# Fitting a Three-Helix Minibinder to a Cytochrome c Domain

The target is a cytochrome c domain-containing protein from an unclassified member of the Terriglobia.

Target sequence: MKMTLPLFTFLFCSFGMFAADVAAGKATYDKSCKRCHGGDGTPNAAIGKMMKVEMRHLGSKEVQAKSDAELKKESVEGIGKMKAVALSDGDATNLVAFLRTLKQ

Starting binder sequence: QRPKKKLSKKEAEKLIDELYKKQGKMAKEFKKKRKAIKAAGSEEEEEELEELRWNFTQKLIDSINEIQDYLSDEQEERVDRNMNKVILAAIQ

Structure prediction before any mutation:
Amino acid sequence: MKMTLPLFTFLFCSFGMFAADVAAGKATYDKSCKRCHGGDGTPNAAIGKMMKVEMRHLGSKEVQAKSDAELKKESVEGIGKMKAVALSDGDATNLVAFLRTLKQ
Amino acid sequence: QRPKKKLSKKEAEKLIDELYKKQGKMAKEFKKKRKAIKAAGSEEEEEELEELRWNFTQKLIDSINEIQDYLSDEQEERVDRNMNKVILAAIQ
Repeated sequence: MKMTLPLFTFLFCSFGMFAADVAAGKATYDKSCKRCHGGDGTPNAAIGKMMKVEMRHLGSKEVQAKSDAELKKESVEGIGKMKAVALSDGDATNLVAFLRTLKQ
Repeated sequence: QRPKKKLSKKEAEKLIDELYKKQGKMAKEFKKKRKAIKAAGSEEEEEELEELRWNFTQKLIDSINEIQDYLSDEQEERVDRNMNKVILAAIQ
């Protein structure tokens, strides 16, 4: 009489979880972000002065309070004078995982 | 995680020397163009200067990215510090 799919469906959803790859995120960060944002999230003061922009520390409470989706969006699409970075969704997910390691 | 390519320390230092010469030329070109834009005094001066500053910064970063896979961590740190010195000198 009744369909009993919920147990397998529930277990399948549980298996769909993957941990983000912080090391891959660091590789992306070093390639695309580090020269402006520093190895530890400390903004490059020389670039800030040249570009006439005030950059925040990526480990700051203000930056770290942003959601993963918001950090991904800003990285992929850019914000203000920060240009978009061409990243796959997986690379952007891993990048955000690395950005969380910068928390002060 | 890009695999680093094998170069001797001497060969990598040669790449760094070539980088510094290239960046010196980029800085001279930046200053020359900035002077010309300011002398012209167009209504679009600030937009032109902003674009020039962005292009200069990107050229410096791209020049380092081209060789970074050949550099040790210590060499890369030295190159990054030199880029900052080039930027600060170009500002004034």

Every structure and every outcome here is computed, not measured, so "ahead" and "behind" describe predicted interfaces rather than observed binding.

## 1. Q68D

The first variant makes one change to the starting design, Q68D, in the middle of the binder's three helices. It comes out ahead in the prediction and becomes the working design. Q68 hydrogen-bonds to target R35; D68 instead forms salt bridges with target K31 and R35. Swapping a neutral side chain for an acid beside two basic residues plausibly helps through charge attraction, though the contacts alone cannot prove that this accounts for the gain. Elsewhere, the binder's R2 now lies against K31 despite their like charges.

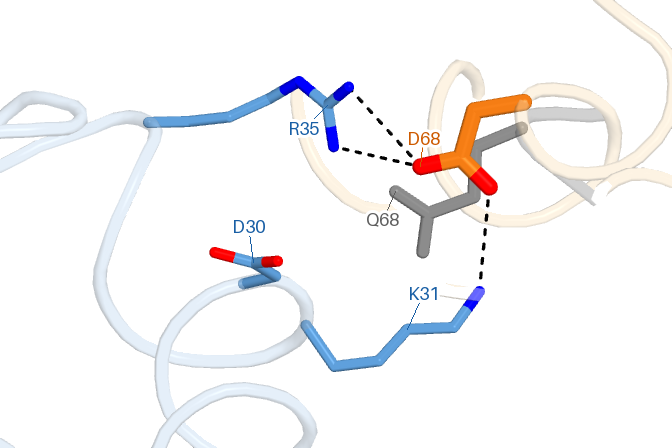
Q68D on the binder, with target D30, K31 and R35; the old side chain is gray, the new one orange and the target's residues blue. Dashes in these pictures mark polar contacts in a single prediction; a bond that most other predictions lack is treated as absent in the text.

## 2. N55D

This variant places an acid at position 55, also in helix 2. It comes out level with the working design, which stays as it was. Neither N55 nor D55 has a steady contact with the target. A likely reason for the flat result is simply that the side chain has no partner there, so its new charge has little to act on.

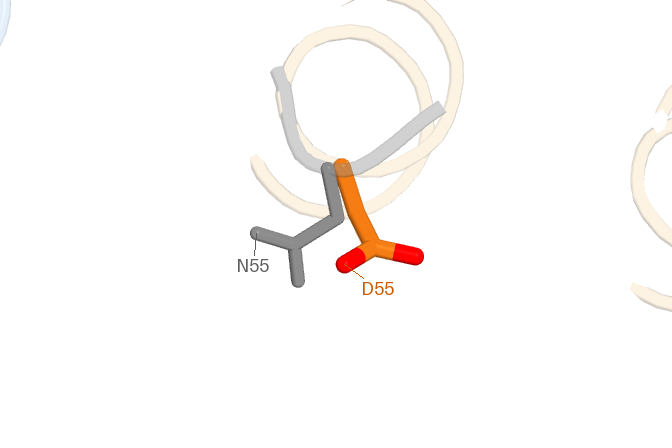
N55D on the binder, with no target residue close enough to be drawn.

## 3. R2K/R53E/T57I

Three changes come together: R2K in the N-terminal loop, and R53E and T57I in helix 2. The variant is about even with the working design and is not carried forward. K2 loses R2's contact with target K31. R53 packs against target M50 and K52, and its side chain hydrogen-bonds to the backbone of M50; E53 keeps the M50 contact and forms a salt bridge with K52. I57 extends T57's contact with I47 to M50 and M51. Gains and losses may offset one another, but the trio cannot show how much each change contributes.

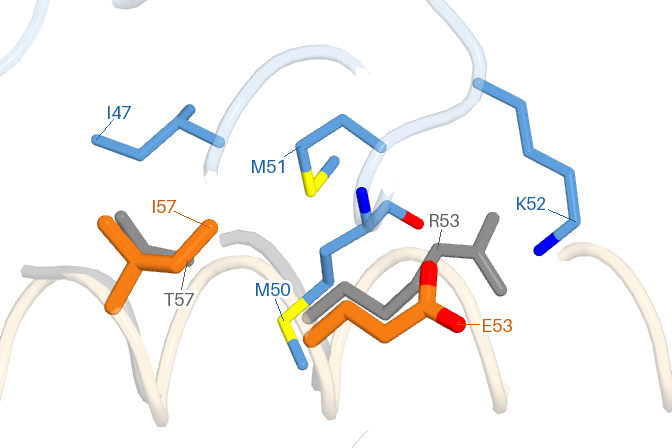
R53E/T57I on the binder, with target I47, M50, M51 and K52.

## 4. R2Y/R53F/I87Y

Here aromatic residues enter at three positions: R2Y in the loop, R53F in helix 2 and I87Y in helix 3. The variant falls far behind in the prediction, and the working design is kept. Y2 has no steady target contact. F53 gives up R53's hydrogen bond to the M50 backbone but packs on I47, M50 and M51. I87 had rested against A46, I47 and M50, whereas Y87 meets N44 instead. One plausible problem is the bulk of the new rings, which accompanies lost contacts at neighboring F56 and T57; the blame cannot be assigned to any one change.

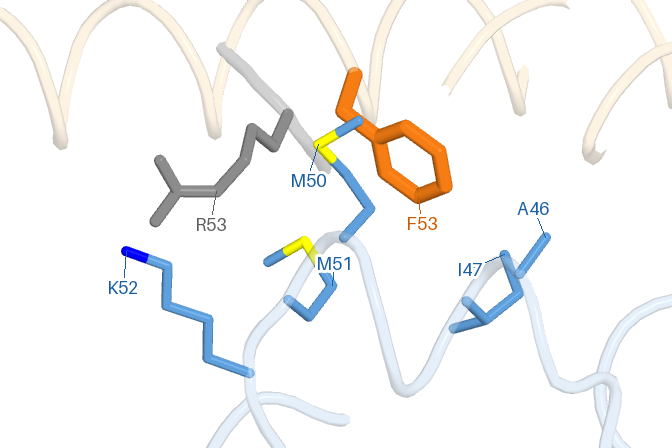
R53F on the binder, with target A46, I47, M50, M51 and K52.

## 5. R53E

This variant tests R53E alone. It makes almost no difference to the prediction, so the working design does not change. The arginine's hydrogen bond to the M50 backbone disappears, as does its like-charge closeness to target K52. E53 packs on M50 and M51 and forms a salt bridge with K52. The favorable charge pairing may roughly compensate for the lost hydrogen bond.

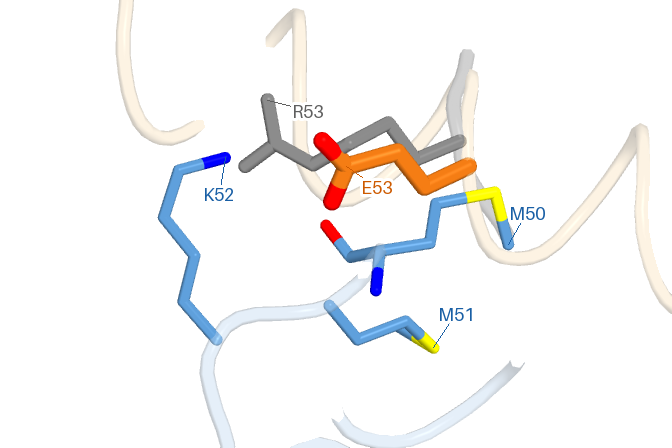
R53E on the binder, with target M50, M51 and K52.

## 6. T57F

At position 57 in helix 2, phenylalanine replaces threonine. The change is expected to hurt: the variant comes out behind, and the working design stands. T57 touches only target I47, while F57 reaches C36, I47, M50 and M51. More contact at this position therefore does not mean a better prediction. The larger ring may crowd its surroundings, since F30 loses its packing on M50 and E51 its salt bridge with K83.

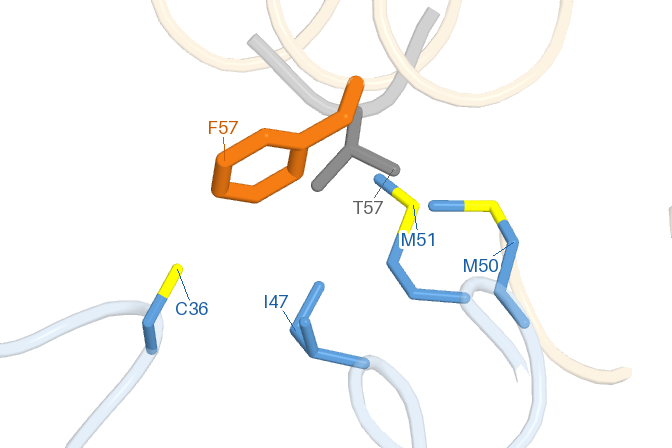
T57F on the binder, with target C36, I47, M50 and M51.

## 7. I91A

Near the end of helix 3, I91A trims a branched side chain to a methyl group. The variant ranks about level, leaving the working design in place. I91 packs on target K49 and M50; A91 keeps only the M50 contact. The smaller side chain offers less nonpolar surface, but this site seems to contribute too little for that loss to register clearly.

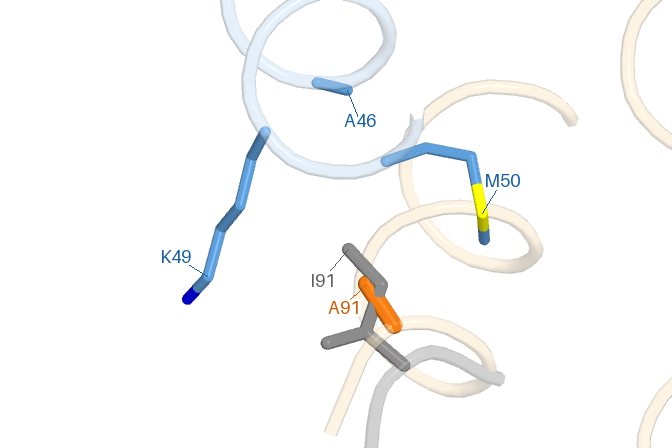
I91A on the binder, with target A46, K49 and M50.

## 8. D69G

D69G removes an acidic side chain from helix 2. The prediction barely moves, and the change is not adopted. D69 forms a salt bridge with target K31, while G69 makes no steady contact. R2 also moves out of reach of K31. The level outcome suggests that this charge pair is not essential, perhaps because D68 still supplies an acid nearby.

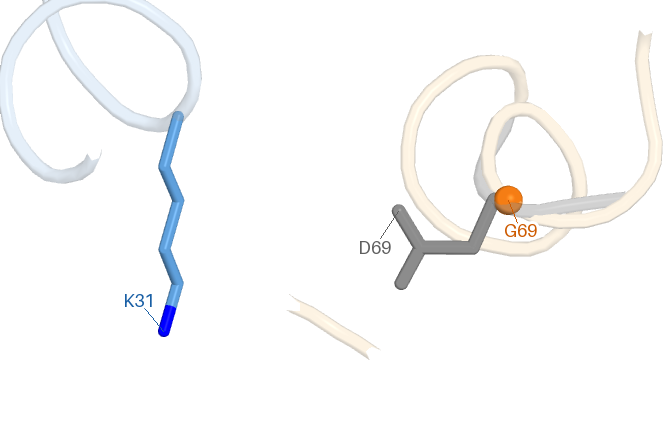
D69G on the binder, with target K31.

## 9. E51D

In helix 2, E51D shortens an acidic side chain by one carbon. The variant matches the working design closely and does not replace it. Both E51 and D51 form a salt bridge with target K83. Because the charge and its partner are preserved, an even result makes chemical sense.

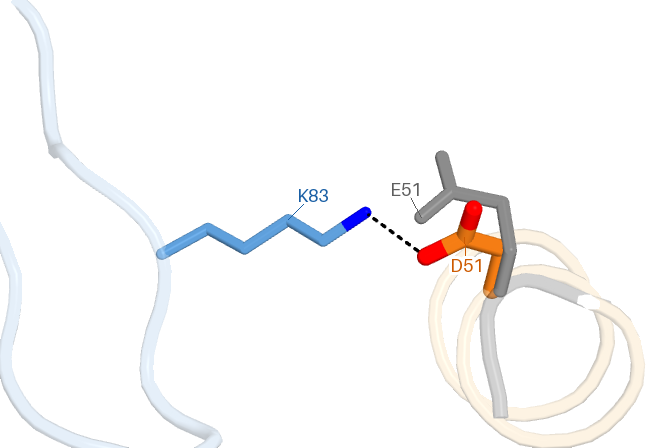
E51D on the binder, with target K83.

## 10. Q1L

Q1L puts a nonpolar side chain at the binder's first residue, in the loop before helix 1. It is expected to make little difference, and the working design remains. Q1 has no steady target contact; L1 only grazes A27. That slight nonpolar touch is probably too small to matter much, and R2 loses its packing on K31 in the same model.

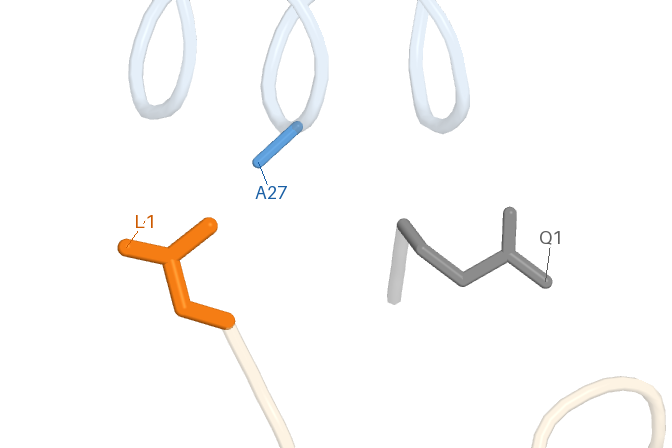
Q1L on the binder, with target A27 and the old binder laid onto the new pose.

## 11. D68E

This variant lengthens the acid at position 68 from aspartate to glutamate. It finishes about even, so D68 stays in the working design. D68 pairs with both target K31 and R35, but E68 keeps only the R35 salt bridge. The retained negative charge may explain why losing one partner costs little in the prediction.

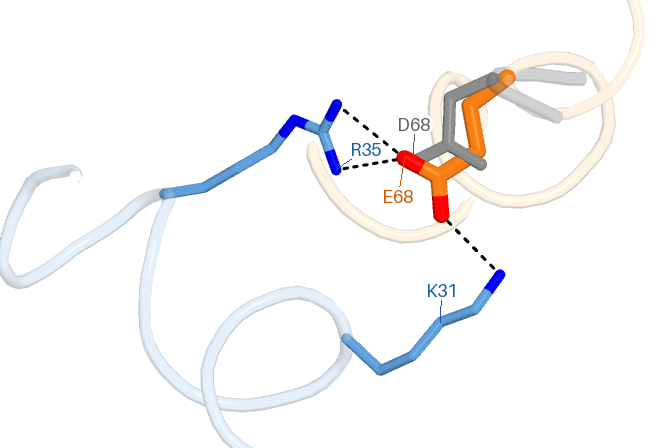
D68E on the binder, with target K31 and R35.

## 12. Q1F/R53V/D69E

Q1F changes the loop, while R53V and D69E alter helix 2. Together they come out behind in the prediction, and none is carried forward. F1 packs on target A27. V53 rests on M50 and M51 but lacks R53's hydrogen bond to the M50 backbone and its contact with K52. E69 loses D69's salt bridge with K31. The lost polar contacts may outweigh the added nonpolar ones, though the changes are not separated here.

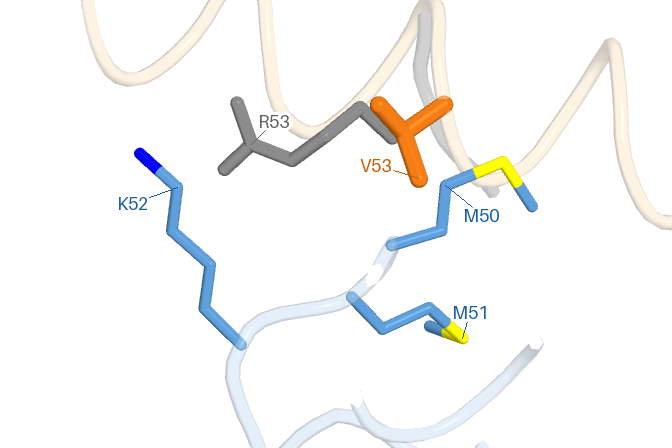
R53V on the binder, with target M50, M51 and K52.

## 13. E50Q/R53L/I64Q

Three helix 2 positions change at once: E50Q, R53L and I64Q. The variant lands far behind, and the working design is retained. E50 contacts target K81, but Q50 does not do so steadily. L53 keeps the packing on M50 without R53's hydrogen bond or K52 contact. I64 packs on R35, which Q64 only brushes. Weakening several contact sites together is a reasonable explanation, but the result does not say which loss matters most.

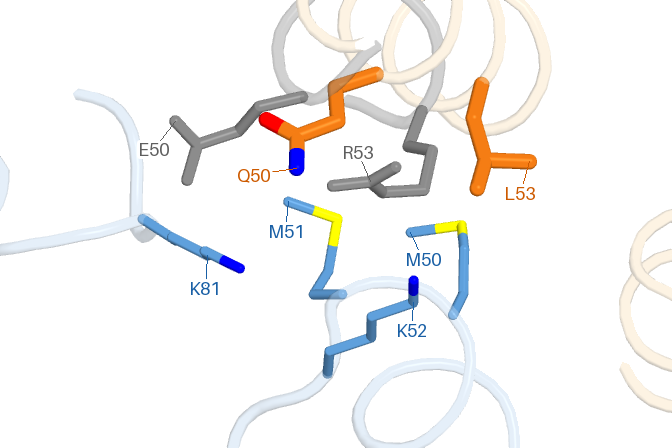
E50Q/R53L on the binder, with target M50, M51, K52 and K81.

## 14. W54Y/T57V/Q58Y

This variant combines W54Y, T57V and Q58Y, all in helix 2. It comes out ahead in the prediction, and all three changes enter the working design alongside D68. Y54 still packs on target M51, but trades W54's K83 contact for K81. V57 adds M50 and M51 to T57's contact with I47. Q58 had no steady contact; Y58 packs on M51 and K83, and its side chain hydrogen-bonds to the K83 backbone. The added nonpolar and polar contacts plausibly help as a group, with no one change earning sole credit.

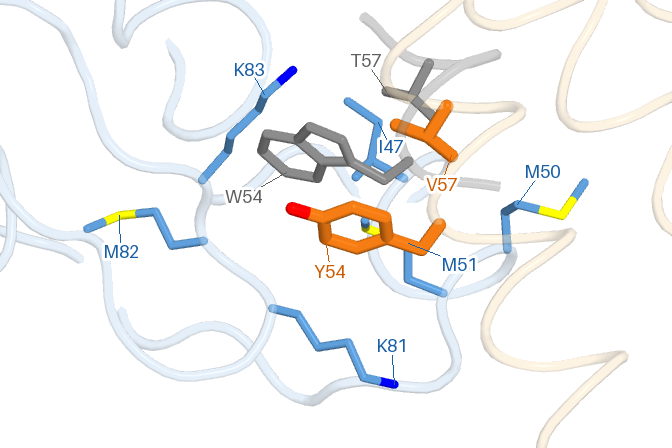
W54Y/T57V on the binder, with target I47, M50, M51, K81, M82 and K83.

## 15. I91M

I91M exchanges one nonpolar side chain for another, longer one in helix 3. The prediction stays about level, and I91 is kept. Both residues pack on target K49 and M50, so the similar chemistry and contacts fit the similar outcome. Y58 also gains a side-chain hydrogen bond to the K81 backbone, without a clear benefit overall.

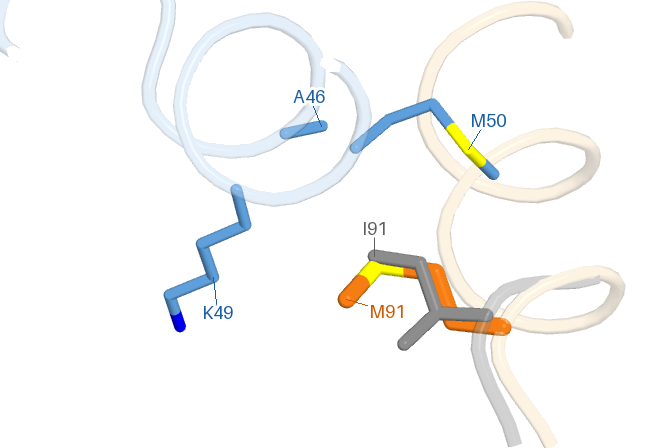
I91M on the binder, with target A46, K49 and M50.

## 16. R53M/D68E/D80Q

R53M and D68E alter helix 2, and D80Q alters helix 3. The trio is expected to hurt, and the working design is unchanged. M53 keeps only the M50 packing of R53. E68 retains the salt bridge with target R35 but loses the one with K31. D80's salt bridge with R35 gives way to Q80's hydrogen bonds with that residue. Reduced charge pairing may contribute, but the combination leaves its share uncertain.

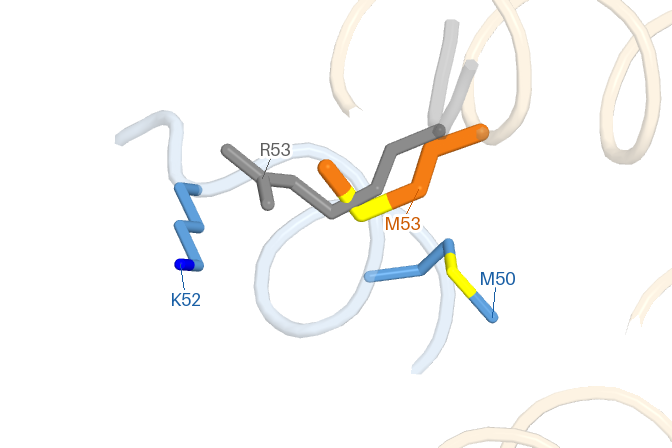
R53M on the binder, with target M50 and K52.

## 17. D68V

D68V replaces the acid at position 68 with a nonpolar residue. The variant is about even with the working design, which keeps D68. The salt bridges with target K31 and R35 vanish, leaving V68 with only a slight touch on R35. Meanwhile, E76 gains a salt bridge with K34, which may partly compensate. The outcome cautions against treating the acid at 68 as indispensable in this version of the binder.

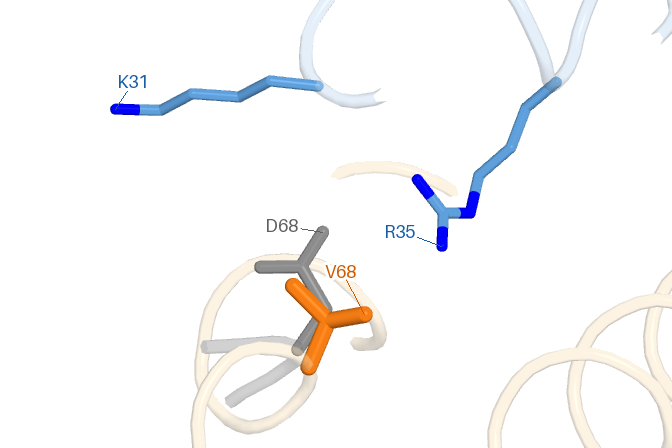
D68V on the binder, with target K31 and R35.

## 18. R53Y/Y54S/I87V

R53Y and Y54S change helix 2, while I87V changes helix 3. The combined prediction is about the same, and the working design holds. Y53 packs on target M50 without R53's hydrogen bond. S54 has only slight contact with M51 and K83. V87 preserves I87's packing on A46 and M50, as expected for a similar branched nonpolar side chain. The contacts do not fully explain why the losses in helix 2 leave the result level.

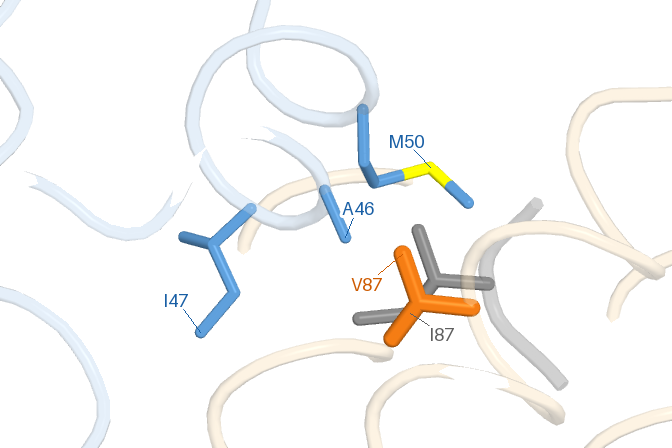
I87V on the binder, with target A46, I47 and M50.

## 19. F30I/F56L/L88M

The changes are F30I in helix 1, F56L in helix 2 and L88M in helix 3. Together they leave the prediction roughly unchanged and are not adopted. I30 loses F30's packing on target M50, and L56 only lightly touches the same residue. M88 still packs on A46, as L88 does. Y58's added hydrogen bond to the K81 backbone may offset some of the lost aromatic packing.

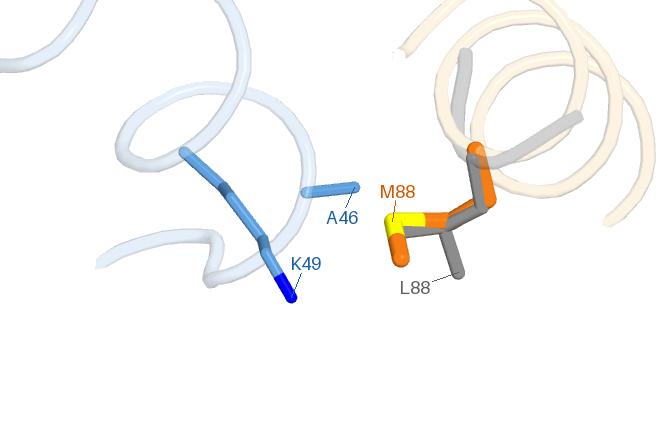
L88M on the binder, with target A46 and K49.

The overall best is therefore the working design carrying Q68D/W54Y/T57V/Q58Y, predicted to be far ahead of the starting design.

Final binder sequence: QRPKKKLSKKEAEKLIDELYKKQGKMAKEFKKKRKAIKAAGSEEEEEELEELRYNFVYKLIDSINEIDDYLSDEQEERVDRNMNKVILAAIQ

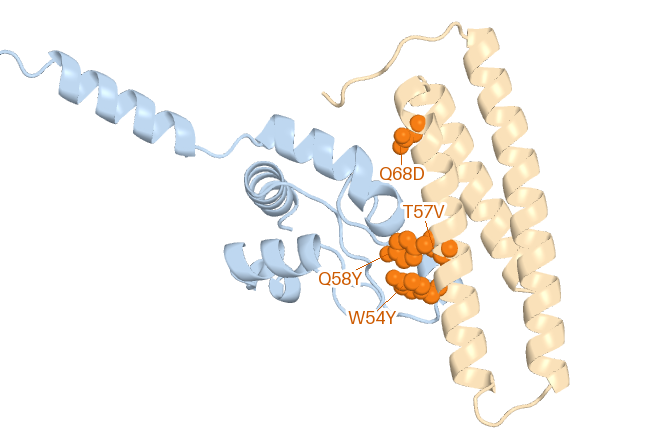
The whole final complex, with the target pale blue, the binder pale orange and the side chains that differ from the start shown as orange spheres.

## What this target wants from a binder

The predictions favor a binder that combines nonpolar packing with acids placed near the target's basic residues. At the nonpolar surface around target A46, I47, M50 and M51, position 57 suits a compact side chain: valine belongs to a favorable trio, while phenylalanine alone falls behind despite touching more. Position 87 accepts isoleucine or valine; tyrosine there appears only in a badly losing combination, so avoiding it is sensible but not proven. Position 91 tolerates alanine, isoleucine and methionine.

Near target K31 and R35, aspartate at 68 improves on glutamine in the starting design, yet glutamate and even valine later come out level. An acid is a good first choice there, not a strict requirement. D80 also pairs with R35, and its replacement by glutamine has been seen only in a losing trio. D69 can be lost with little predicted cost.

Toward target K81 and K83, tyrosine at 58 is worth keeping for its packing and side-chain hydrogen bond, although its benefit was not isolated. E50 is best kept for K81, with similar doubt. At 53, arginine and glutamate perform alike; valine, leucine, methionine and phenylalanine occur only in losing combinations, while tyrosine occurs in a level one. The broader caution is to avoid bulky replacements that disturb neighboring contacts, and not to judge a change by its added contact alone.